Biochemist: The target is major sperm protein from Rhabditida, and the binder is a nanobody. Residues are numbered sequentially along each chain as shown.

Target sequence: MADAPPPEAAGAPPPDAAGGQAVLSIDPPVACVPASGGQSVHQVTNPTGLRLAFKVKSTNNNDYRLKPVYGIVEPSSATAIEITRSAGPPKEDKFVILFKEAPPNSDPATLFKDGTAIGEINLPVNAQ

Starting nanobody: QVQLQESGGGLVQAGGSLRLSCAASGSVISDYTVDWDRQAPGKQRELVATILPNGVALYADSVKGRFTISRDNAKNTVYLQMNSLKPEDTAVYYCNAKLWRGPRIVEDYWGQGTQVTVSS

Computed backbone of the complex, before any changes:
Amino acid sequence: MADAPPPEAAGAPPPDAAGGQAVLSIDPPVACVPASGGQSVHQVTNPTGLRLAFKVKSTNNNDYRLKPVYGIVEPSSATAIEITRSAGPPKEDKFVILFKEAPPNSDPATLFKDGTAIGEINLPVNAQ
Amino acid sequence: QVQLQESGGGLVQAGGSLRLSCAASGSVISDYTVDWDRQAPGKQRELVATILPNGVALYADSVKGRFTISRDNAKNTVYLQMNSLKPEDTAVYYCNAKLWRGPRIVEDYWGQGTQVTVSS
Repeated sequence: MADAPPPEAAGAPPPDAAGGQAVLSIDPPVACVPASGGQSVHQVTNPTGLRLAFKVKSTNNNDYRLKPVYGIVEPSSATAIEITRSAGPPKEDKFVILFKEAPPNSDPATLFKDGTAIGEINLPVNAQ
Repeated sequence: QVQLQESGGGLVQAGGSLRLSCAASGSVISDYTVDWDRQAPGKQRELVATILPNGVALYADSVKGRFTISRDNAKNTVYLQMNSLKPEDTAVYYCNAKLWRGPRIVEDYWGQGTQVTVSS
């Protein structure tokens, strides 16, 4: 067996490998959940000194429950999102996490009512 | 280890401009998130601007449109261009460089600060 190390795994690239990635980062960068149902937990990191609000959107609202849908990531901090999948046929889906500056004492749900964001990150989801 | 040295502060009249520099030595900071913070007498330290390794810059509302953060990786230096200065911008300005691994800060360095004074 040729024993050179295998090439880097073909999964989603790390956000920094893509260059020009969004302000927030997410770890793990791909959600892998069983198609029979399961949960994936991801850390959303705000490396900046700004308070940021986020909103999570899904391409498939029928099979997934998100907690939270809206939130705040404090400066130089991280927070978790939980994705719970109902049983269903295997599919590829994604979540889009929109973000924008959050003034002090602001409610993130209210902040997104004007439809604006300063950026977004994608979280691909593989259900097997 | 990284050492950060701020420079470029001074006294300027309102409406004027200054450019601050944060020169890094000891290690390359191109992969670090670099912030400029400021602290006025009797006030809490506050963020002014952030620049990420990918070049994205974000600003506090109070300085948007007036200040620009940039980095020159060849010189291992981050800049803060401050235009249309106001007396409210008077503060000691600090640079901070953080290296992130996933959700954790694994390195965190501060400079000693540079004084900016804006006279009315």

Every structure and every verdict here is computed, a judgement of how good the modelled interface looks, with no laboratory evidence behind it. The first design carries two replacements in the starting nanobody: Y59Q in CDR2 and I105P in CDR3. How does it compare with the start?

Structural biologist: Predicted binding is improved, so this design becomes the current lead. Neither site is a major contact. Y59 only grazes target L50 and E101, and Q59 keeps just a light touch on E101. I105 sits lightly against target S76, while P105 has no lasting contact. The larger changes are elsewhere: the backbone of binder D61 now hydrogen-bonds to target E101, and the W100 side chain bonds to the backbone of target P47. In exchange, L52 loses its packing on P47 and K64 its salt bridge with E101. The two replacements arrive together, so the gain can't be assigned to either.

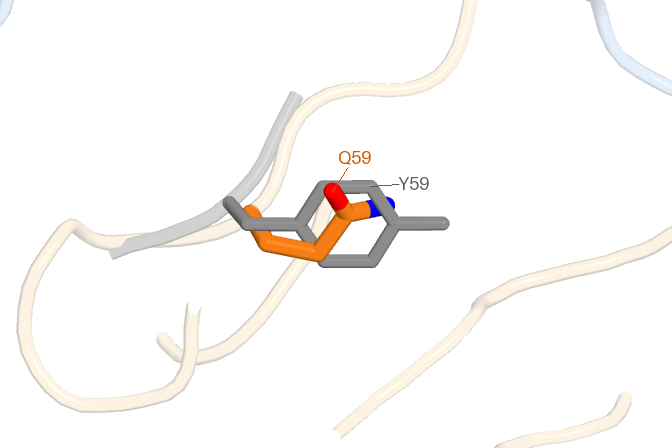
Y59Q, with the old binder laid onto the new pose: the old side chain is gray and the new one orange, and no target residue (blue in these close-ups) is near enough to be drawn. Only one of the repeated predictions is pictured each time, with dashes for its possible hydrogen bonds; some don't hold up in repeat predictions, and the text doesn't count them.

Biochemist: Next, G102E and P103L, neighbours in CDR3, are placed on that lead. What happens?

Structural biologist: A large predicted loss, and the current lead stays. In the lead, G102 lies lightly against target T45, and P103 touches Q43, T45 and A78. With both replacements, the model no longer settles on a placement it trusts, so there are no new contacts to read. E102 brings a charge and a much larger side chain to a spot held by glycine, which may be part of the problem, but the pair leaves the P103L contribution unresolved.

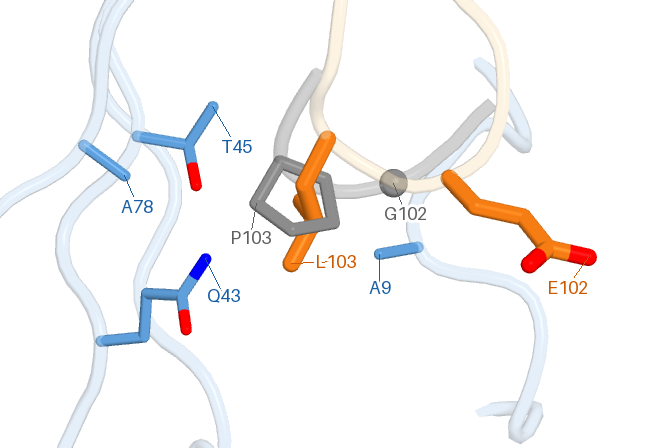
G102E and P103L, with target residues A9, Q43, T45 and A78.

Biochemist: Now a single replacement in CDR2 of the same lead, V56N. Does a polar side chain suit that position?

Structural biologist: Not in this design: it is predicted to be deleterious, by a plain margin, and the lead is kept. V56 makes only light contact with target Q21 and V23. N56 packs against Q21 and A22, and its side chain hydrogen-bonds to the backbone of A22. The binder also shifts, so that L52 reaches target P47 and L58 reaches F99, while K98 loses its packing on S76. On paper the gains outnumber the losses, so the contacts don't explain the lower ranking.

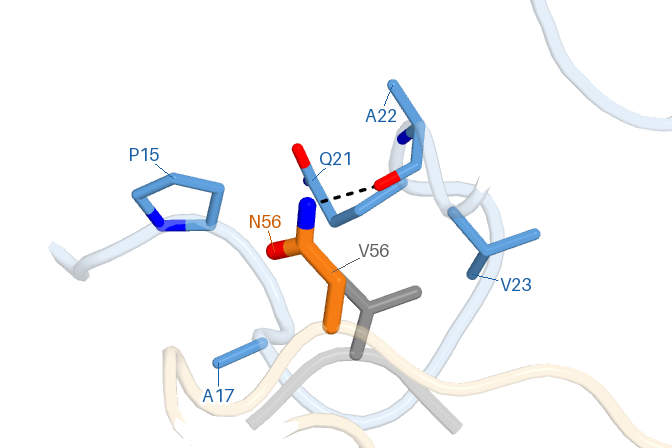
V56N, with target residues P15, A17, Q21, A22 and V23.

Biochemist: Back on the current lead, with V56 in place, W100F trades one CDR3 aromatic for a smaller one. What is the verdict?

Structural biologist: A predicted gain, and a new current lead. W100 packs on target T45, N46, P47 and S76 and hydrogen-bonds to the backbone of P47. F100 keeps only the packing on P47 and S76. Around it, however, the T33 side chain now bonds to the backbone of P47, and L52 packs on P47 again. Since this is the only replacement, the gain belongs to it. A likely reading is that the smaller ring still covers P47 while letting its neighbours share that residue.

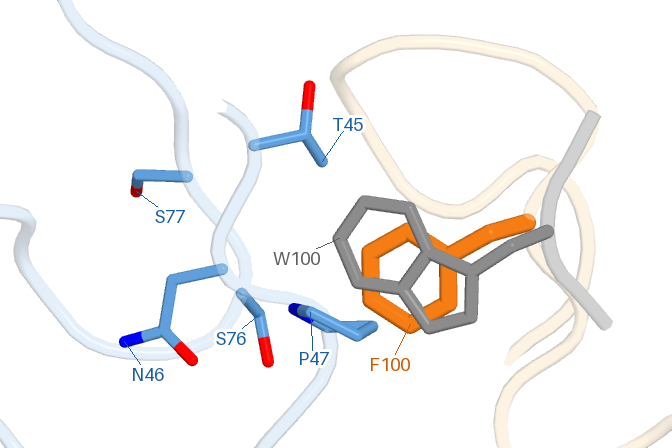
W100F, with target residues T45, N46, P47, S76 and S77.

Biochemist: The following design adds L58Q in CDR2 and P103V in CDR3 to the F100 lead. How does it fare?

Structural biologist: Predicted binding is sharply reduced, and the lead is unchanged. L58 sits among target V23, L50 and I118, a greasy patch, while P103 packs on Q43. The model finds no dependable arrangement for the double replacement. Putting a polar glutamine against three hydrophobic residues is a plausible cause, though P103V could also contribute.

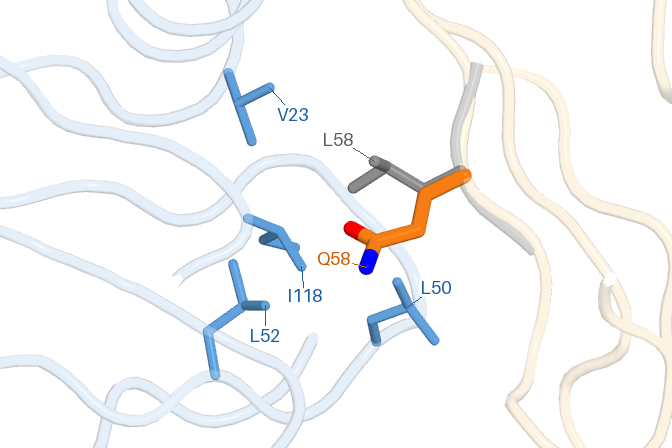
L58Q, with the variant laid onto the earlier design's pose and target residues V23, L50, L52 and I118.

Biochemist: V56H in CDR2 and F100Y in CDR3 are tried together on the same lead. Does either added polar group help?

Structural biologist: The pair is expected to reduce affinity greatly, so the lead stands. V56 has only light contacts with target G19, A22 and V23, whereas F100 packs on P47 and S76. With H56 and Y100 the predicted complex loses its definition. Y100 is still aromatic but adds a polar hydroxyl where F100 meets proline, which may be unwelcome. Nothing here separates that from the effect of H56.

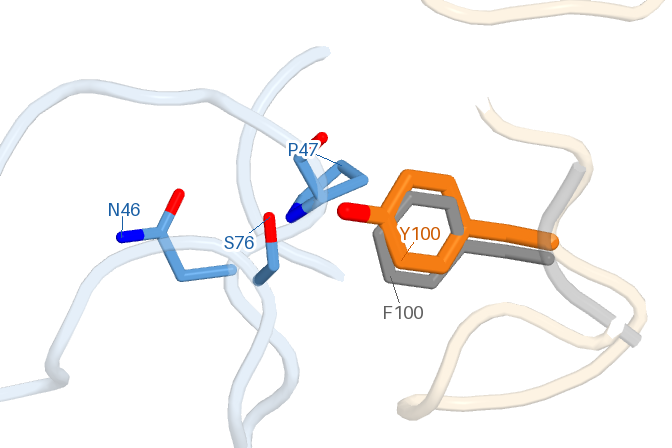
F100Y, with the variant laid onto the earlier design's pose and target residues N46, P47 and S76.

Biochemist: V56N returns, this time on the F100 lead and accompanied by L58I, also in CDR2. What do the predictions say?

Structural biologist: The combination is predicted to be beneficial and becomes the current lead. N56 packs on target Q21 and again bonds through its side chain to the backbone of A22. I58 holds V23, L50 and I118, as L58 did, and adds T48. The pose moves: the T50 side chain gains a bond to the backbone of target G49, and the A57 backbone gains one to Q21. Bonds from T33 to P47 and from D35 to G49 are lost, as is L52's packing on T48. V56N lost when tried beside L58 and W100, so its value may depend on its surroundings, but with both positions now different, the credit stays shared.

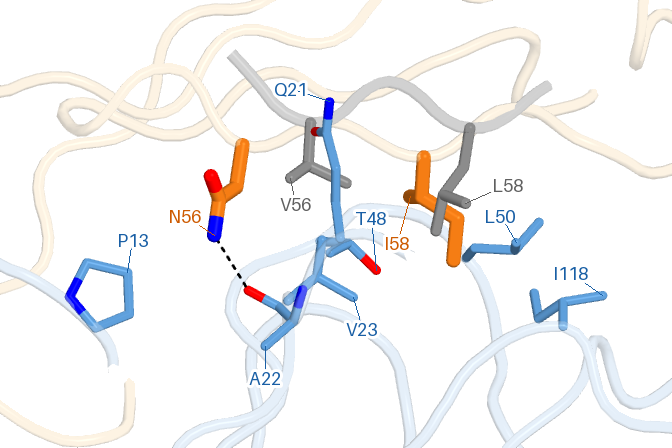
V56N and L58I, with target residues P13, Q21, A22, V23, T48, L50 and I118.

Biochemist: On this lead, T33F in CDR1 is paired with Q59I in CDR2. Is there room for more hydrophobic bulk?

Structural biologist: The predictions suggest not: the loss is large, and the lead remains. T33 rests lightly near target P47, and Q59 lightly near L50. The doubly changed binder has no placement the model can stand behind. The much bulkier F33 may crowd its surroundings, but Q59I is an equally open suspect.

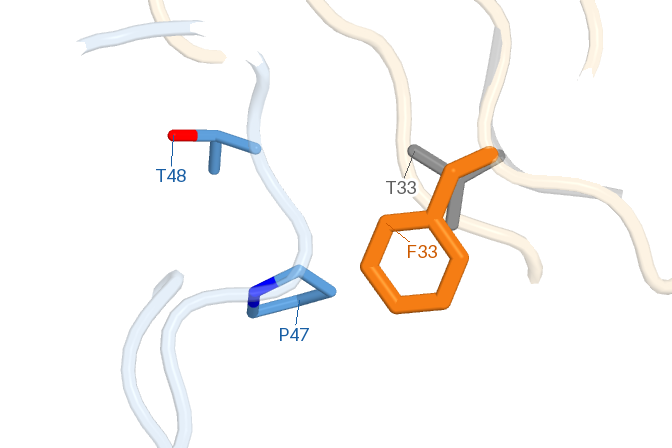
T33F, with the variant laid onto the earlier design's pose and target residues P47 and T48.

Biochemist: N54W is a single replacement in CDR2, on the same lead. Could a large aromatic find extra surface there?

Structural biologist: It does find surface, yet predicted binding falls steeply, and the lead is retained. N54 has no lasting target contact, while W54 packs on target A12 and P13. The binder shifts as a result. The T50 bond to G49, the N56 bond to A22 and the A57 backbone bond to Q21 all disappear, and only the D35 bond to the backbone of G49 comes back. The new packing probably costs more than it brings, because it is bought with three hydrogen bonds.

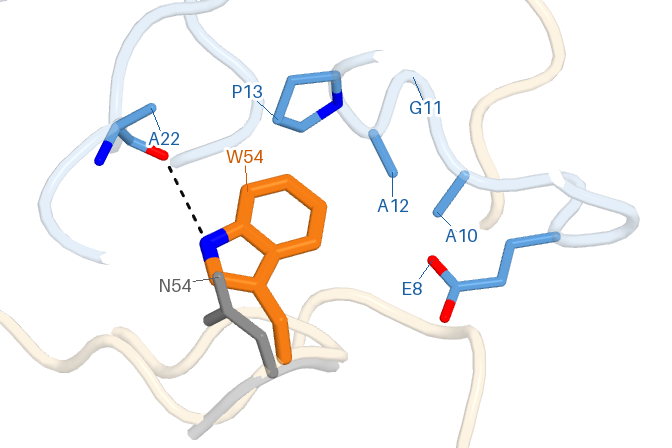
N54W, with the old binder laid onto the new pose and target residues E8, A10, G11, A12, P13 and A22.

Biochemist: Position 33 comes up again with T33V in CDR1, alongside D108Q in CDR3, both on the current lead. What is the result?

Structural biologist: A predicted gain, and this design takes over as the current lead. T33 has only a light touch on target P47, while V33 packs on it firmly. Position 108 has no lasting target contact before or after. Meanwhile the K98 side chain picks up hydrogen bonds to the backbone of P47 and to S76. Valine's greater hydrophobicity suits a proline neighbour, which makes T33V the easier half to explain, but D108Q is not tested separately.

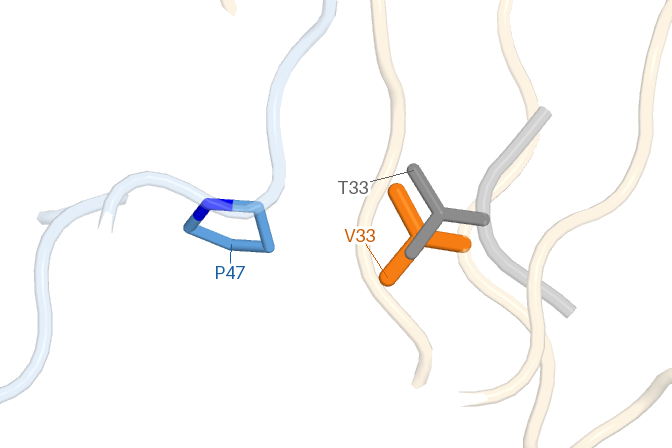
T33V, with target residue P47.

Biochemist: D35G in CDR1 and F100S in CDR3 both shorten a side chain of this lead. What follows?

Structural biologist: A large predicted loss, with the lead kept. D35 lies lightly against target T48 and G49, and F100 packs on P47 and S76. Without them, the model offers no reliable pose. Serine is too small and polar to replace the phenylalanine's packing, a likely contributor, although D35G may matter too.

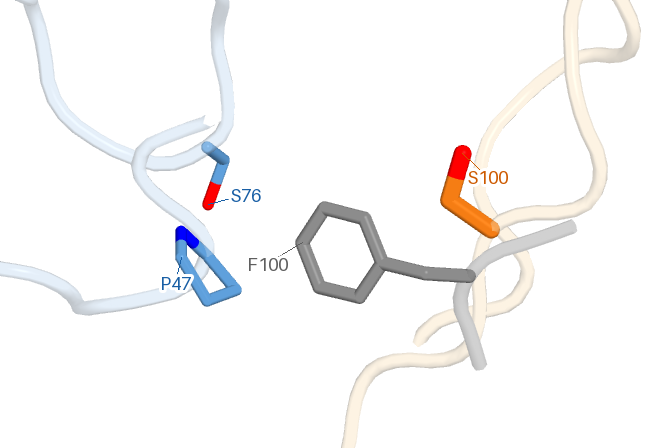
F100S, with the variant laid onto the earlier design's pose and target residues P47 and S76.

Biochemist: L52I and A57L are both in CDR2 and both keep the side chains hydrophobic. Is that enough to preserve binding in the current lead?

Structural biologist: No, the pair is predicted to be deleterious, though not drastically, and the lead holds. L52 packs on target V23 and P47, while I52 keeps only V23. The A57 backbone bond to Q21 gives way to light contacts from L57 with G20, Q21 and V23. N56 gains packing on A22 and I58 on L52, evidently without making up the difference. The lost P47 contact and the lost bond both fit the result, and their shares can't be separated.

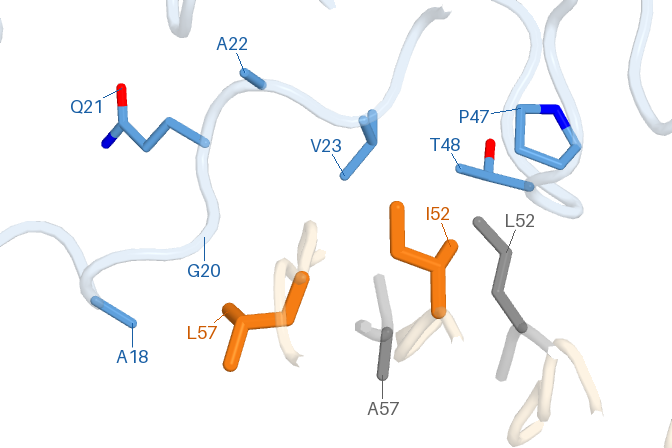
L52I and A57L, with target residues A18, G20, Q21, A22, V23, P47 and T48.

Biochemist: Next on the same lead are V33F in CDR1 and N56L in CDR2. How do these larger hydrophobic groups do?

Structural biologist: They are expected to reduce affinity severely, so nothing is carried forward. V33 packs on target P47; N56 packs on Q21 and bonds to the backbone of A22. The model gives no trustworthy pose for the pair. Leucine cannot make the asparagine's side-chain hydrogen bond, which may explain some of the loss, while V33F remains a second possible cause.

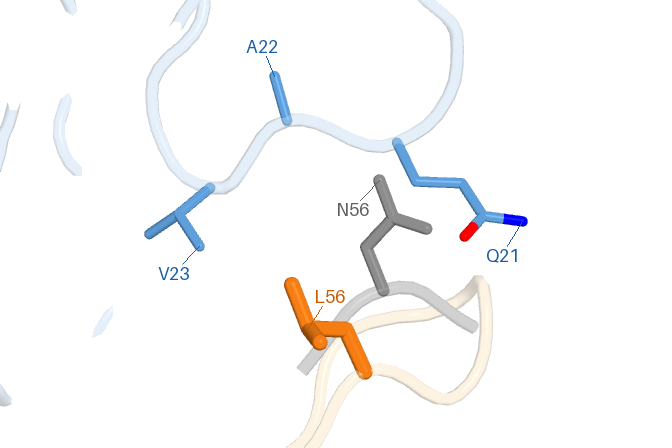
N56L, with target residues Q21, A22 and V23.

Biochemist: N56M tests position 56 on its own in the current lead. Can a flexible hydrophobic side chain replace the asparagine?

Structural biologist: Predicted binding is reduced, by a clear but not extreme margin, and N56 stays. M56 keeps the packing on target Q21 and adds V23, but the side-chain bond to the backbone of A22 is gone. I58 also loses its packing on V23. The lost hydrogen bond is the simplest explanation, and here no second replacement confuses the picture.

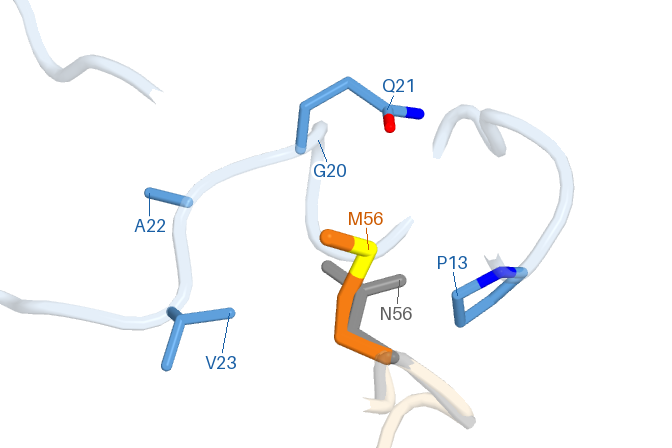
N56M, with the old binder laid onto the new pose and target residues P13, G20, Q21, A22 and V23.

Biochemist: I58E in CDR2 and F100L in CDR3 are now combined on the same lead. What becomes of the interface?

Structural biologist: There is a large predicted loss, and the lead is unaffected. I58 packs on target V23, T48, L50 and I118, and F100 on P47 and S76. With E58 and L100, no confident interface is modelled. A negative charge in the hydrophobic patch around I58 is a probable problem. F100L also removes an aromatic ring, so the blame can't be fixed on one site.

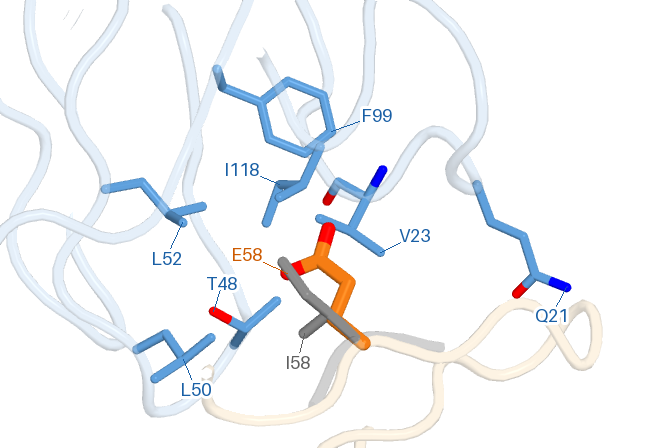
I58E, with the variant laid onto the earlier design's pose and target residues Q21, V23, T48, L50, L52, F99 and I118.

Biochemist: Two CDR3 positions change next in the current lead, K98Y and Q108N. What is predicted?

Structural biologist: A steep drop in binding, leaving the lead in place. The K98 side chain bonds to the backbone of target P47 and to S76, while Q108 has no lasting contact. The changed design has no well-defined pose. Tyrosine lacks lysine's positive charge and long flexible chain, so losing those two bonds is a reasonable suspicion, not a demonstrated cause.

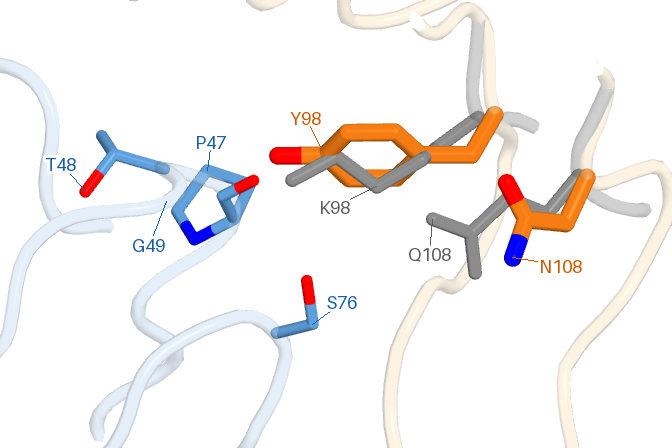
K98Y and Q108N, with target residues P47, T48, G49 and S76, and the variant laid onto the earlier design's pose.

Biochemist: N56V puts the starting nanobody's valine back at position 56, with the rest of the current lead intact. Does it matter?

Structural biologist: It does: a plain predicted loss, so the asparagine is kept. V56 has only light contact with target Q21 and V23, in place of N56's packing on Q21 and its bond to the backbone of A22. I58 also loses its packing on T48. As with methionine, the missing hydrogen bond is the likeliest reason.

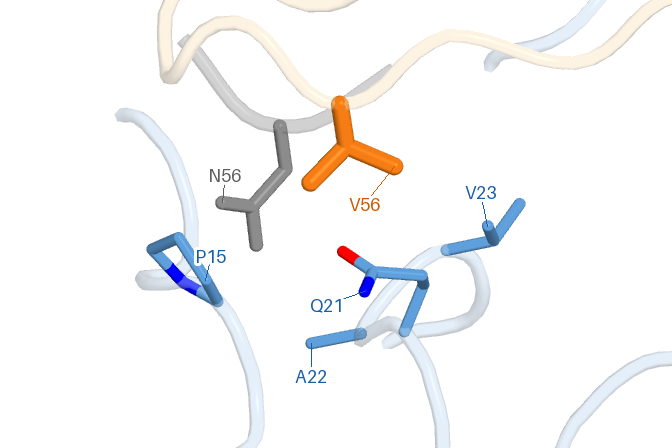
N56V, with target residues P15, Q21, A22 and V23.

Biochemist: I58L in CDR2 and K98R in CDR3 are both conservative replacements in the current lead. Are they neutral?

Structural biologist: No, predicted binding is reduced, though not drastically, and the lead is not replaced. R98 keeps both of K98's hydrogen bonds, to the backbone of target P47 and to S76. L58 still packs on V23, L50 and I118, but exchanges T48 for L52. These small differences don't fully explain the loss, and the pairing hides which replacement matters more.

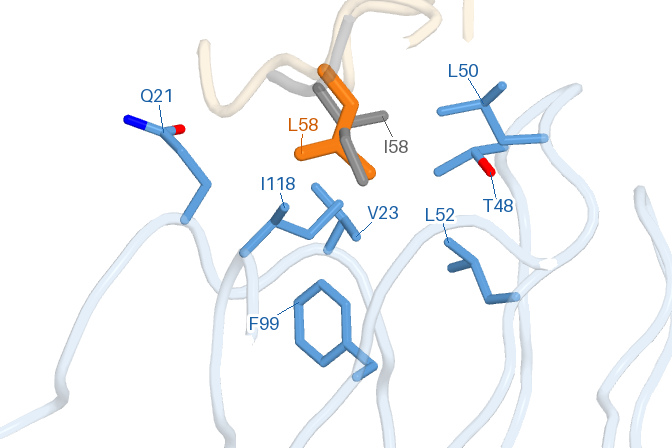
I58L, with target residues Q21, V23, T48, L50, L52, F99 and I118.

Biochemist: Which design is best overall, and what sequence does it have?

Structural biologist: The one that introduced T33V and D108Q. Relative to the start it carries T33V, V56N, L58I, Y59Q, W100F, I105P and D108Q, and its predicted gain over the start is large.

Best design: QVQLQESGGGLVQAGGSLRLSCAASGSVISDYVVDWDRQAPGKQRELVATILPNGNAIQADSVKGRFTISRDNAKNTVYLQMNSLKPEDTAVYYCNAKLFRGPRPVEQYWGQGTQVTVSS

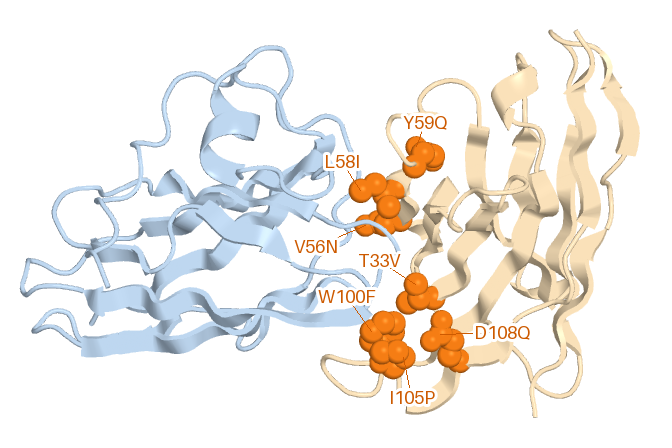
The whole final complex, with the target pale blue, the binder pale orange, and the side chains that differ from the start shown as orange spheres.

Biochemist: What, then, does this target want from a binder?

Structural biologist: The predictions favor hydrophobic side chains of the right size around target P47 and the patch formed by V23, L50 and I118, with hydrogen bonds around the edges.

At binder position 100, phenylalanine is favored over tryptophan in a direct comparison; tyrosine, serine and leucine all appear in failing pairs. At 33, valine packs on P47, while phenylalanine fails twice, each time with a partner. At 58, isoleucine looks best. Glutamine and glutamate there accompany collapsed predictions, and leucine a milder loss, but never alone. L52 and A57 are best left as they are, on the evidence of one joint test.

Position 56 favors asparagine in the final setting, where methionine and valine each lose on their own. That preference depends on context, since V56N alone lowers the ranking of an earlier lead. At 98, lysine serves P47 and S76, though its replacements are tested only in pairs. P103 covers target Q43, and both designs that change it fail, again with partners.

What to avoid is polarity or charge facing the V23, L50 and I118 patch, and bulk that drags the binder out of position. N54W is the clearest warning: it gains contacts of its own, yet the hydrogen bonds lost elsewhere appear to matter more.